Side-chain changes in a minibinder directed at a FecR domain protein

The starting design was a 69-residue minibinder that laid a strand and two helices against its target, a FecR domain-containing protein from a bioreactor metagenome. Every structure and binding outcome described here was computed, and none was measured.

Target sequence: MVSETGEIRLNAAKRNFTVCTPRTESVTLESGELAAGTLRVEKADCFQTVAAISLDGKALPQSEKILVLHLTNVVNSGMVFDDNSFRLLRDWGGLPLLLRRGKAVIEMKSTADYRVEALSAVGEILGEVRGERQDGVFRFNADTGAFPGGVMAYQLRRR

Starting binder: GRVEWVPLSEDSPDALYRFVERMARAIRKADEDDPRAASYMILEVIRRNFAYARFDGRPSLEDLFDALR

Co-folded model of the target and the binder:
């Protein structure tokens, strides 16, 4: 299924979809690989969403500052549901919040080389992630469990 | 495969609320001069990703997502 403008593509059989606008893209998939326009996800090991948002007003292929979200799932410790539908929550559980560990290779079909910094759920820089540029593609490994406390996003800044 | 969970280092409801707010604000700002209905789908994905996260004594994430629509 493709939206009227072509910016949303849904594949119900594969349970995946993409959003592709000039400055915002996302990929949601069960596993494996899927591409929007500039953004491509490969080797996804679980259900996840990756989104790329241009922070400098430029379209993603020319952007020098990109926020990359890496979203798997977040739940409370000890959460309990009444039924299989997960619509009736019986026990909210408590802290800490738990982030599902998920991995993927994230690729940007961009003109820039980037410094990649992993961000925590509170937006703190956790550390630098090595990226590589080859054949017109910038690529790095994403892993929500790569740093203690969990990784929710990456900040990409032109070198 | 086996599901692995990572405890989040920040367990303050306010801090996670602010991070989700910053994510949503970045999406809105990226398209502010040329709004795209498709970009709101990304906001809905963020909402669903945190649908089960709940916080004692804190603003509801549901209220945040309602405010961002």
């Amino acid at each position: 299924m493709v939206s009227e403008t072509g910016e949303i593509r849904l594949n119900a059989a594969k349970r995946n979809f993409t959003v592709c606008t000039p400055r915002t893209e996302s990929v949601t998939l069960e596993s494996g690989e899927l591409a929007a326009g500039t953004l491509r996800v490969e080797k996804a090991d679980c259900f996840q969403t990756v989104a790329a948002i241009s922070l400098d007003g430029k379209a993603l292929p020319q952007s020098e500052k990109i926020l990359v979200l890496h979203l798997t799932n977040v739940v409370n410790s000890g959460m309990v549901f009444d039924d299989n539908s997960f619509r009736l929550l019986r026990d909210w559980g408590g802290l800490p919040l738990l982030l599902r560990r998920g991995k993927a290779v994230i690729e940007m079909k961009s003109t820039a080389d980037y410094r990649v910094e992993a961000l925590s759920a509170v937006g703190e820089i956790l550390g630098e992630v090595r990226g590589e540029r080859q054949d017109g593609v910038f690529r790095f490994n994403a892993d929500t469990g790569a740093f203690p406390g969990g990784v929710m996003a990456y900040q990409l800044r032109r070198r | 495969g086996r599901v692995e969970w990572v405890p989040l280092s920040e367990d303050s409801p306010d801090a996670l609320y602010r991070f989700v707010e910053r994510m949503a604000r970045a999406i809105r700002k990226a398209d502010e001069d040329d709004p795209r209905a498709a970009s709101y789908m990304i906001l809905e994905v963020i909402r669903r990703n945190f649908a089960y996260a709940r916080f004692d004594g804190r603003p509801s994430l549901e209220d945040l997502f309602d405010a961002l629509r």

The binder's strand and adjoining loops paired with the target backbone at Leu97, Leu99 and Arg101. Its first helix reached from target Val122 to Arg23, and its second crossed a sheet bearing target Phe17, Val19 and Leu71. Each step below altered the baseline, the best design up to that point. Mutated residues always belong to the binder, and the partners they touch to the target.

The first step combined P7G and D31E. Pro7 had rested on target Pro96, while Asp31 only grazed Thr21, Arg23 and Thr24. Checked in silico, the pair looked like a wash, and the baseline stood. Glu31 hydrogen-bonded to both threonines but Gly7 made little contact, so a gain may have offset a loss.

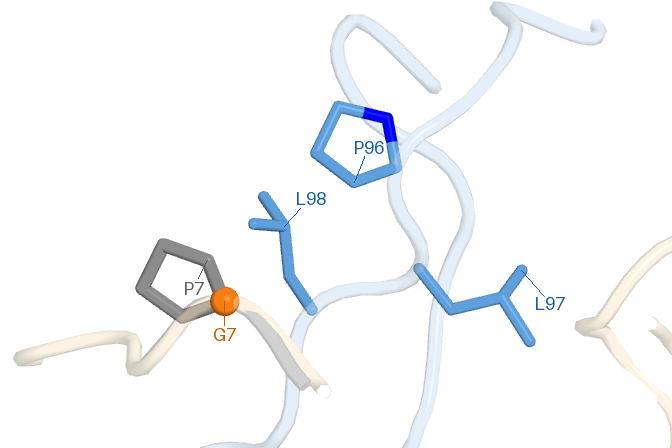
P7G beside target Pro96, Leu97 and Leu98, with the old side chain in gray, the new in orange and target residues in blue. The close-ups each come from a single predicted structure, whose polar contacts are dashed; the text goes by what most predictions agree on, which may be fewer bonds.

Step two brought P7R, L16D and A26E. Pro7 had touched target Pro96, Leu16 had lain against Leu97, and Ala26 had skimmed Ile53, Leu55 and Leu67. The mutations were predicted to compromise affinity and were dropped. Arg7 retained Pro96, Asp16 nearly lost Leu97, and Glu26 met Leu55 and Leu67. Placing carboxylates beside leucines was a likely cost.

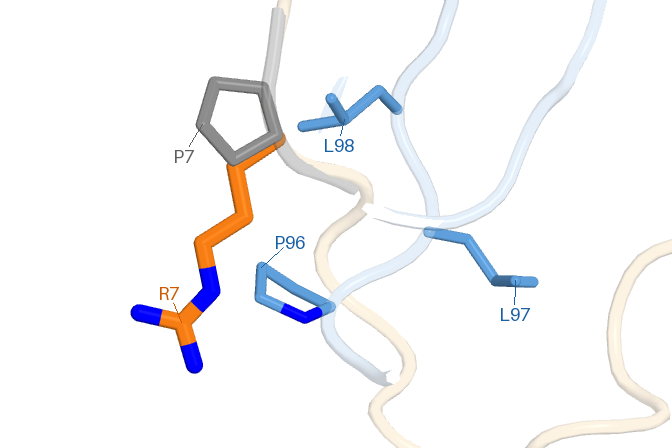
P7R with target Pro96, Leu97 and Leu98.

Step three introduced E4W, A15V and L16I. Glu4 had formed a salt bridge with target Arg101, Ala15 had brushed Ala121 and Val122, and Leu16 had contacted Leu97. The modelled interface was plausibly as stable as before, leaving the baseline unchanged. Trp4 kept only the backbone bond, Val15 reached Ala121, and Ile16 held Leu97. Added nonpolar contact perhaps compensated for the lost bridge.

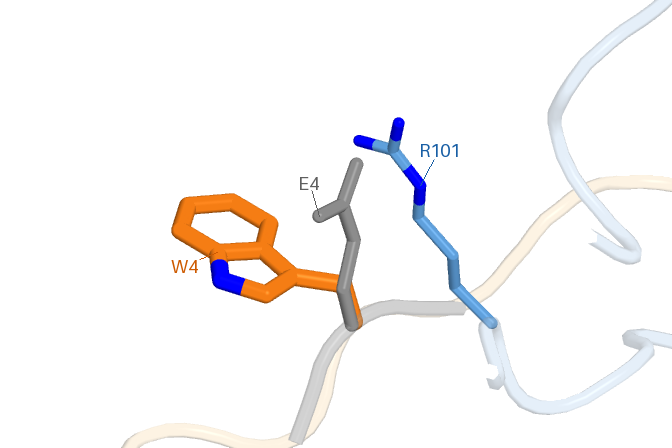
E4W next to target Arg101.

In step four came L8R, L16M and D31H. Leu8 had bonded to the backbone of target Leu97 and nestled against Leu97 and Leu99; Leu16 also touched Leu97, and Asp31 had little contact. In silico this looked like a major downgrade, and it was discarded. Arg8 and Met16 kept those partners and His31 bonded to Thr24, but the binder shifted, bringing its Asp34 near the like-charged target Glu7. That repulsion, or arginine's charge among leucines, may have been responsible.

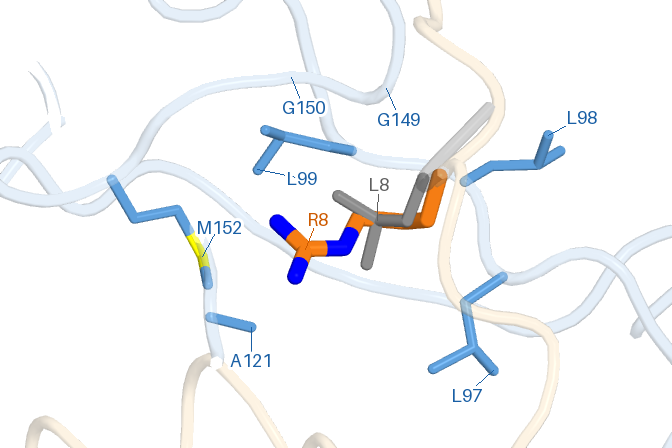
L8R among target Leu97, Leu99, Ala121 and Met152.

Step five paired A53G with R54S. Ala53 had made glancing contact with target Val74, Asn76 and Leu97, and Arg54 with Trp92. The mutations were predicted to spare affinity, and the baseline remained. Gly53 just reached Asn73 and Ser54 had no lasting partner, suggesting that the original side chains had contributed little.

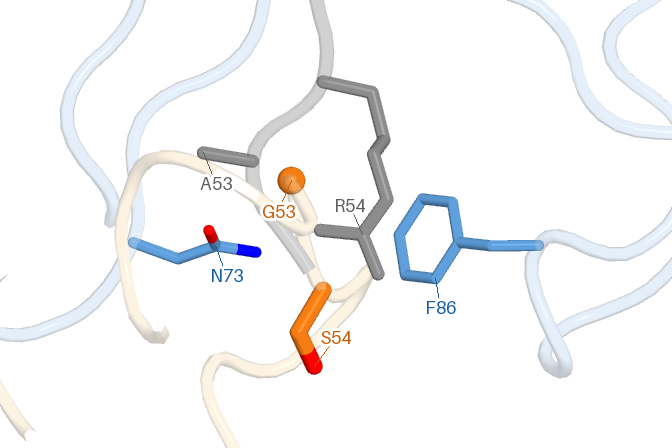
A53G and R54S near target Asn73 and Phe86, with the old binder laid onto the new pose.

Step six applied L16G, F19D and D31R. Leu16 had covered target Leu97, Phe19 had lain across Ala121, Met152 and Ala153, and Asp31 had hovered near Thr21. The predicted interface was plausibly far less stable, and the set was rejected. No reliable binding arrangement emerged. Stripping large hydrophobic groups from the first helix was a reasonable explanation, although Arg31 could have contributed.

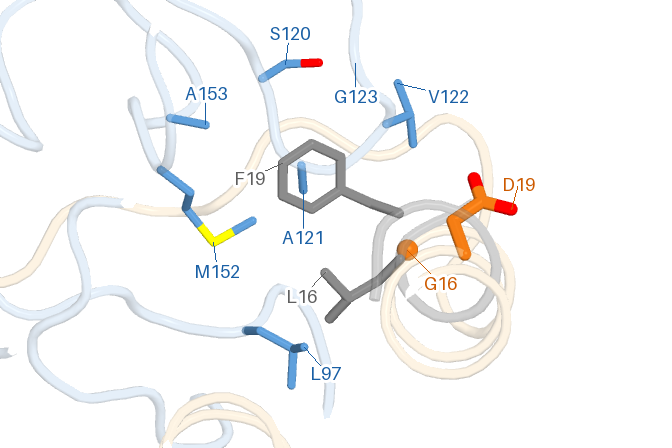
F19D and L16G with target Leu97, Ala121, Val122, Met152 and Ala153.

Step seven joined E10M and I27F, at residues that had touched target Val122 and Ile53, respectively. The computed result looked like a wash, so neither was kept. Met10 moved to Leu97, and Phe27 spread over Thr24, Ala51, Ile53 and Leu69. Hydrogen bonds from binder Arg22 and Ser39 disappeared, possibly cancelling the broader packing.

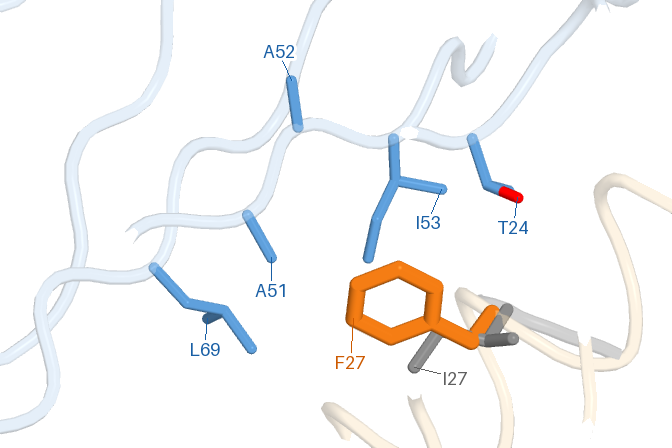
I27F with target Thr24, Ala51, Ile53 and Leu69.

Step eight tested L8E alone, replacing the leucine that sat against target Leu97 and Leu99. The mutation was predicted to compromise affinity severely and was not retained. The model could no longer place the binder with confidence. As with Arg8, a charge probably suited this nonpolar patch poorly.

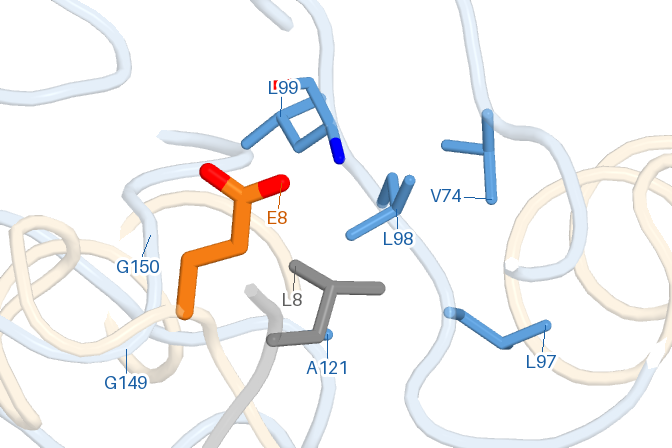
L8E near target Leu97, Leu99 and Ala121, with the variant laid onto the earlier design's pose.

Step nine made I42T, where isoleucine had contacted target Val19, Thr24, Glu25 and Ser26. The modelled interface was plausibly more stable, and this design became the baseline. Thr42 had no persistent contact, but the binder moved and its Asp31 gained hydrogen bonds to target Thr21 and Thr24. A smaller side chain may have let the helices settle better on this partly polar surface.

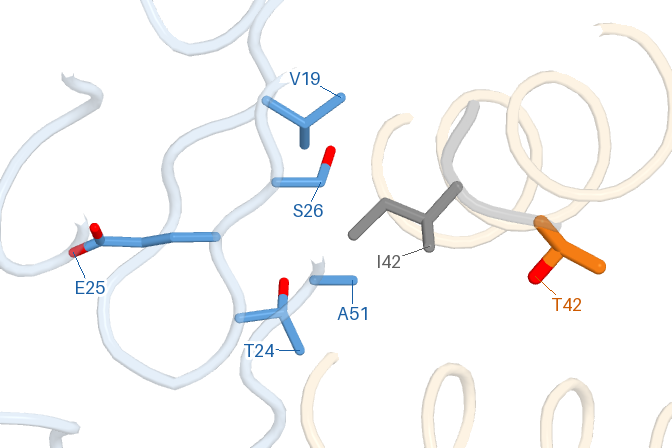
I42T with target Val19, Thr24, Glu25 and Ser26.

Step ten grouped V6E, M41Q and E44Q. Val6 had paired with the backbone of target Leu99 and leaned on Arg101, Met41 had touched Val19, Thr24 and Ser26, and Glu44 had met Phe17. In silico the group looked like an upgrade, and all three were carried forward. Glu6 kept the pairing, formed a salt bridge with Arg101 and bonded to the Gly149 backbone. Gln41 turned to Ile8 and Phe17, while Gln44 lost steady contact. Charge complementarity offered an explanation, but no mutation was tested separately.

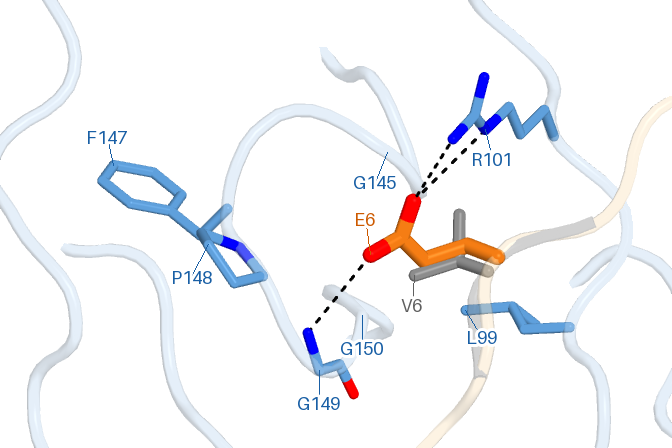
V6E with target Leu99, Arg101, Gly145 and Gly149.

Step eleven was D31N, at an aspartate then resting on target Thr21. The mutation was predicted to compromise affinity sharply, and Asp31 stayed. Asn31 bonded to Thr24, while binder Met23 and Ala30 lost packing contacts. Because glutamate had been tolerated in step one, the negative charge may have mattered, perhaps through nearby target Arg23. The contacts alone did not explain so large an effect.

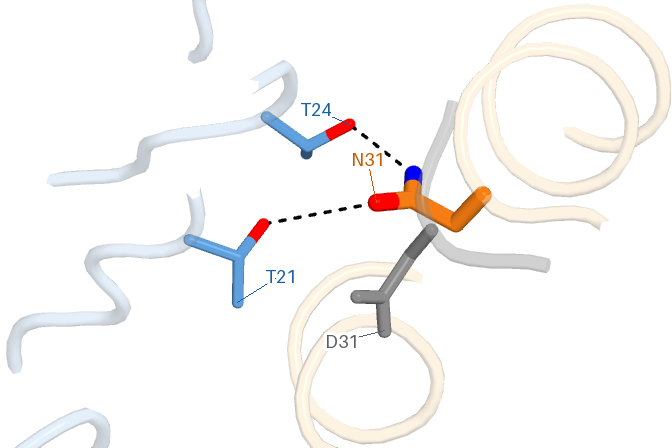
D31N beside target Thr21 and Thr24.

Step twelve made N49V. Asn49 had lain against target Leu71 and hydrogen-bonded to the backbone of Leu71, Thr72 and Val74. The computed interface was plausibly much less stable, so the baseline held. Val49 still touched Leu71 but made none of those bonds. The exposed target backbone apparently needed a polar partner, which valine's side chain could not supply.

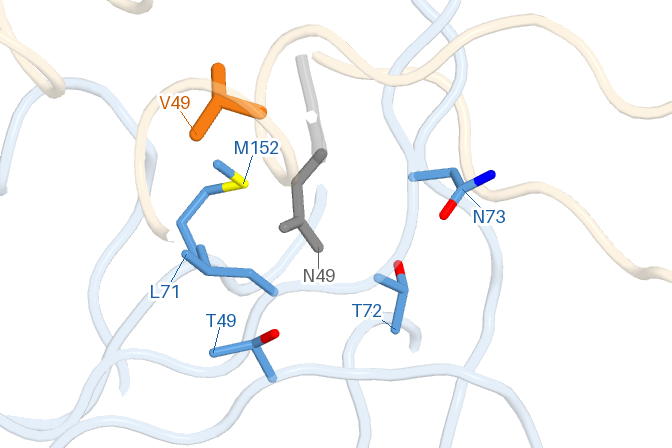
N49V with target Leu71, Thr72 and Asn73.

Step thirteen comprised V3A, P7S and A53V. Val3 had touched target Arg100, Pro7 now lay on Leu98, and Ala53 had scarcely reached Val74 and Asn76. Checked in silico, the combination looked like an upgrade and became the baseline. Ala3 bonded through its backbone to Arg101, Ser7 met Pro96, and Val53 packed against Val74 and Leu97. Binder Leu8 and Leu16 also reached target Ala121. Fuller hydrophobic coverage may have helped, though the credit could not be divided.

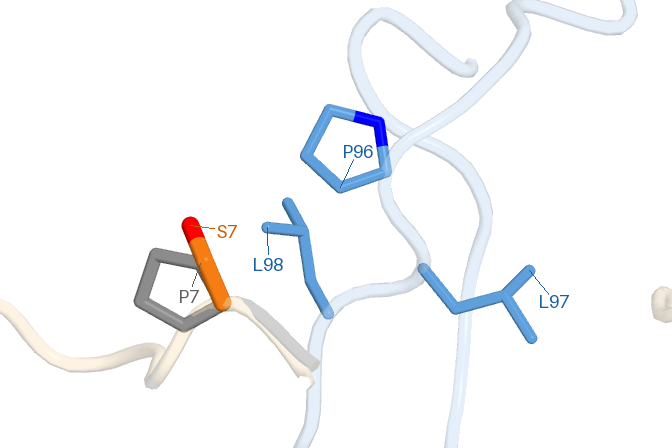
P7S with target Pro96, Leu97 and Leu98.

Step fourteen combined L8N, N49S and F50H. Leu8 had contacted target Leu97, Leu99 and Ala121, Asn49 had bonded to the backbone of Asn73 and Val74, and Phe50 had covered Val74 and Met152. The mutations were predicted to compromise affinity heavily and were abandoned. The complex had no dependable predicted geometry. Polar replacements for hydrophobic anchors, together with a shorter side chain at 49, probably removed too much support.

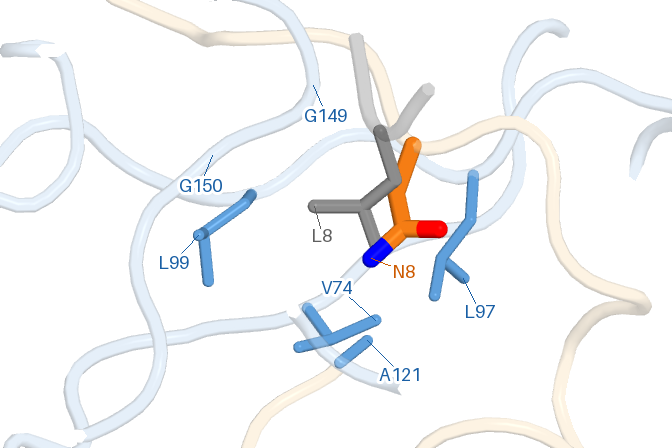
L8N among target Val74, Leu97, Leu99 and Ala121.

Step fifteen paired D11V and D34H. Asp11 had lacked a steady partner, and Asp34 had only grazed target Thr21. The modelled interface was plausibly more stable, and both entered the baseline. Val11 packed against Ala121 and Val122, while His34 hydrogen-bonded to Glu7 and touched Thr21 and Pro22. Either could have helped, the valine by covering nonpolar surface and the histidine by replacing an acid near a target glutamate.

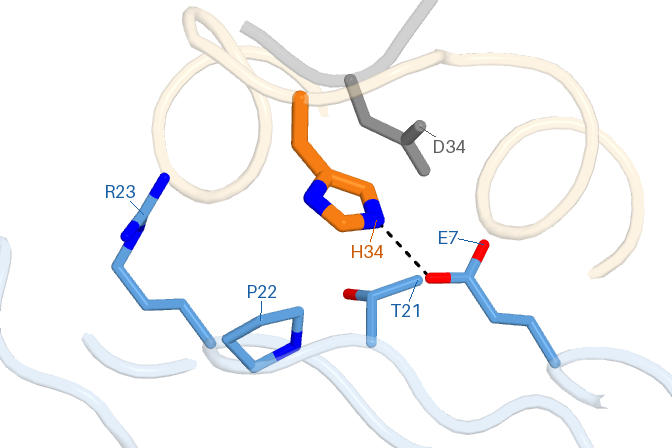
D34H with target Glu7, Thr21 and Pro22.

Step sixteen introduced E4W, E6Y and A30R. Both glutamates had formed salt bridges with target Arg101, and Ala30 had touched and backbone-bonded to Arg23. In silico this looked like a large downgrade, and the baseline was kept. Trp4 and Tyr6 preserved the backbone pairing and packed on Arg101 without its salt bridges. Arg30 bonded to the backbone of Ser54 and Leu55 but lay against Arg23. Since E4W had been tolerated in step three, losing both acids or juxtaposing arginines seemed the likelier cause.

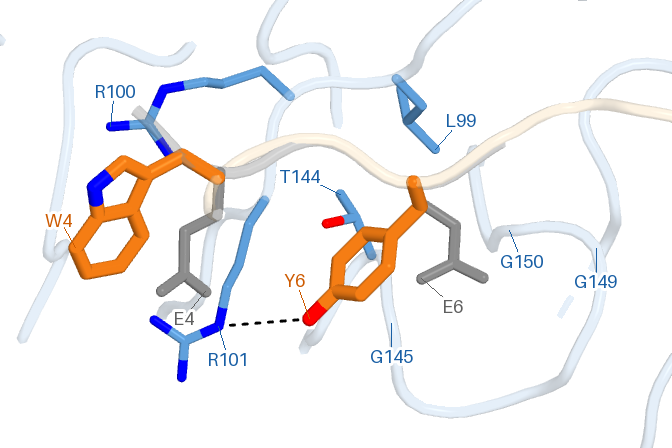
E6Y and E4W with target Leu99, Arg101, Thr144 and Gly145.

The best design was therefore that of step fifteen, carrying V3A, V6E, P7S, D11V, D34H, M41Q, I42T, E44Q and A53V. It was predicted to bind far better than the start, with a confidently modelled interface in which Thr42 now hydrogen-bonded to target Ser26.

Final binder: GRAEWESLSEVSPDALYRFVERMARAIRKADEDHPRAASYQTLQVIRRNFAYVRFDGRPSLEDLFDALR

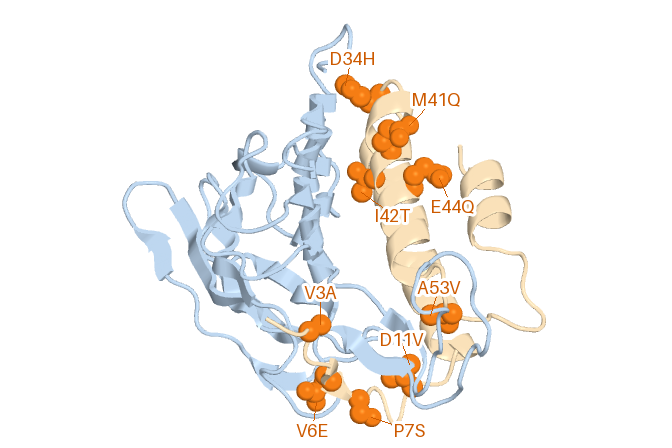
The whole final complex, with the target in pale blue, the binder in pale orange and side chains that differ from the start as orange spheres.

Overall, the predictions favored a binder strand paired with target Leu97 to Arg101, with acids at binder positions 4 and 6 facing Arg101. They favored leucine at 8 and nonpolar residues at 11, 16, 19, 50 and 53 over the patch spanning target Val74, Leu97, Ala121, Val122 and Met152, although only position 8 was tested alone. Among the binder's polar positions, they favored Asn49 against the target backbone, an acid at 31 near Thr21, the small Thr42 near Ser26 and, less certainly, His34 beside Glu7. They argued against putting charged or polar groups on the hydrophobic patch, neutralizing Asp31, making position 49 nonpolar and, more tentatively, leaving target Arg101 without an acidic partner.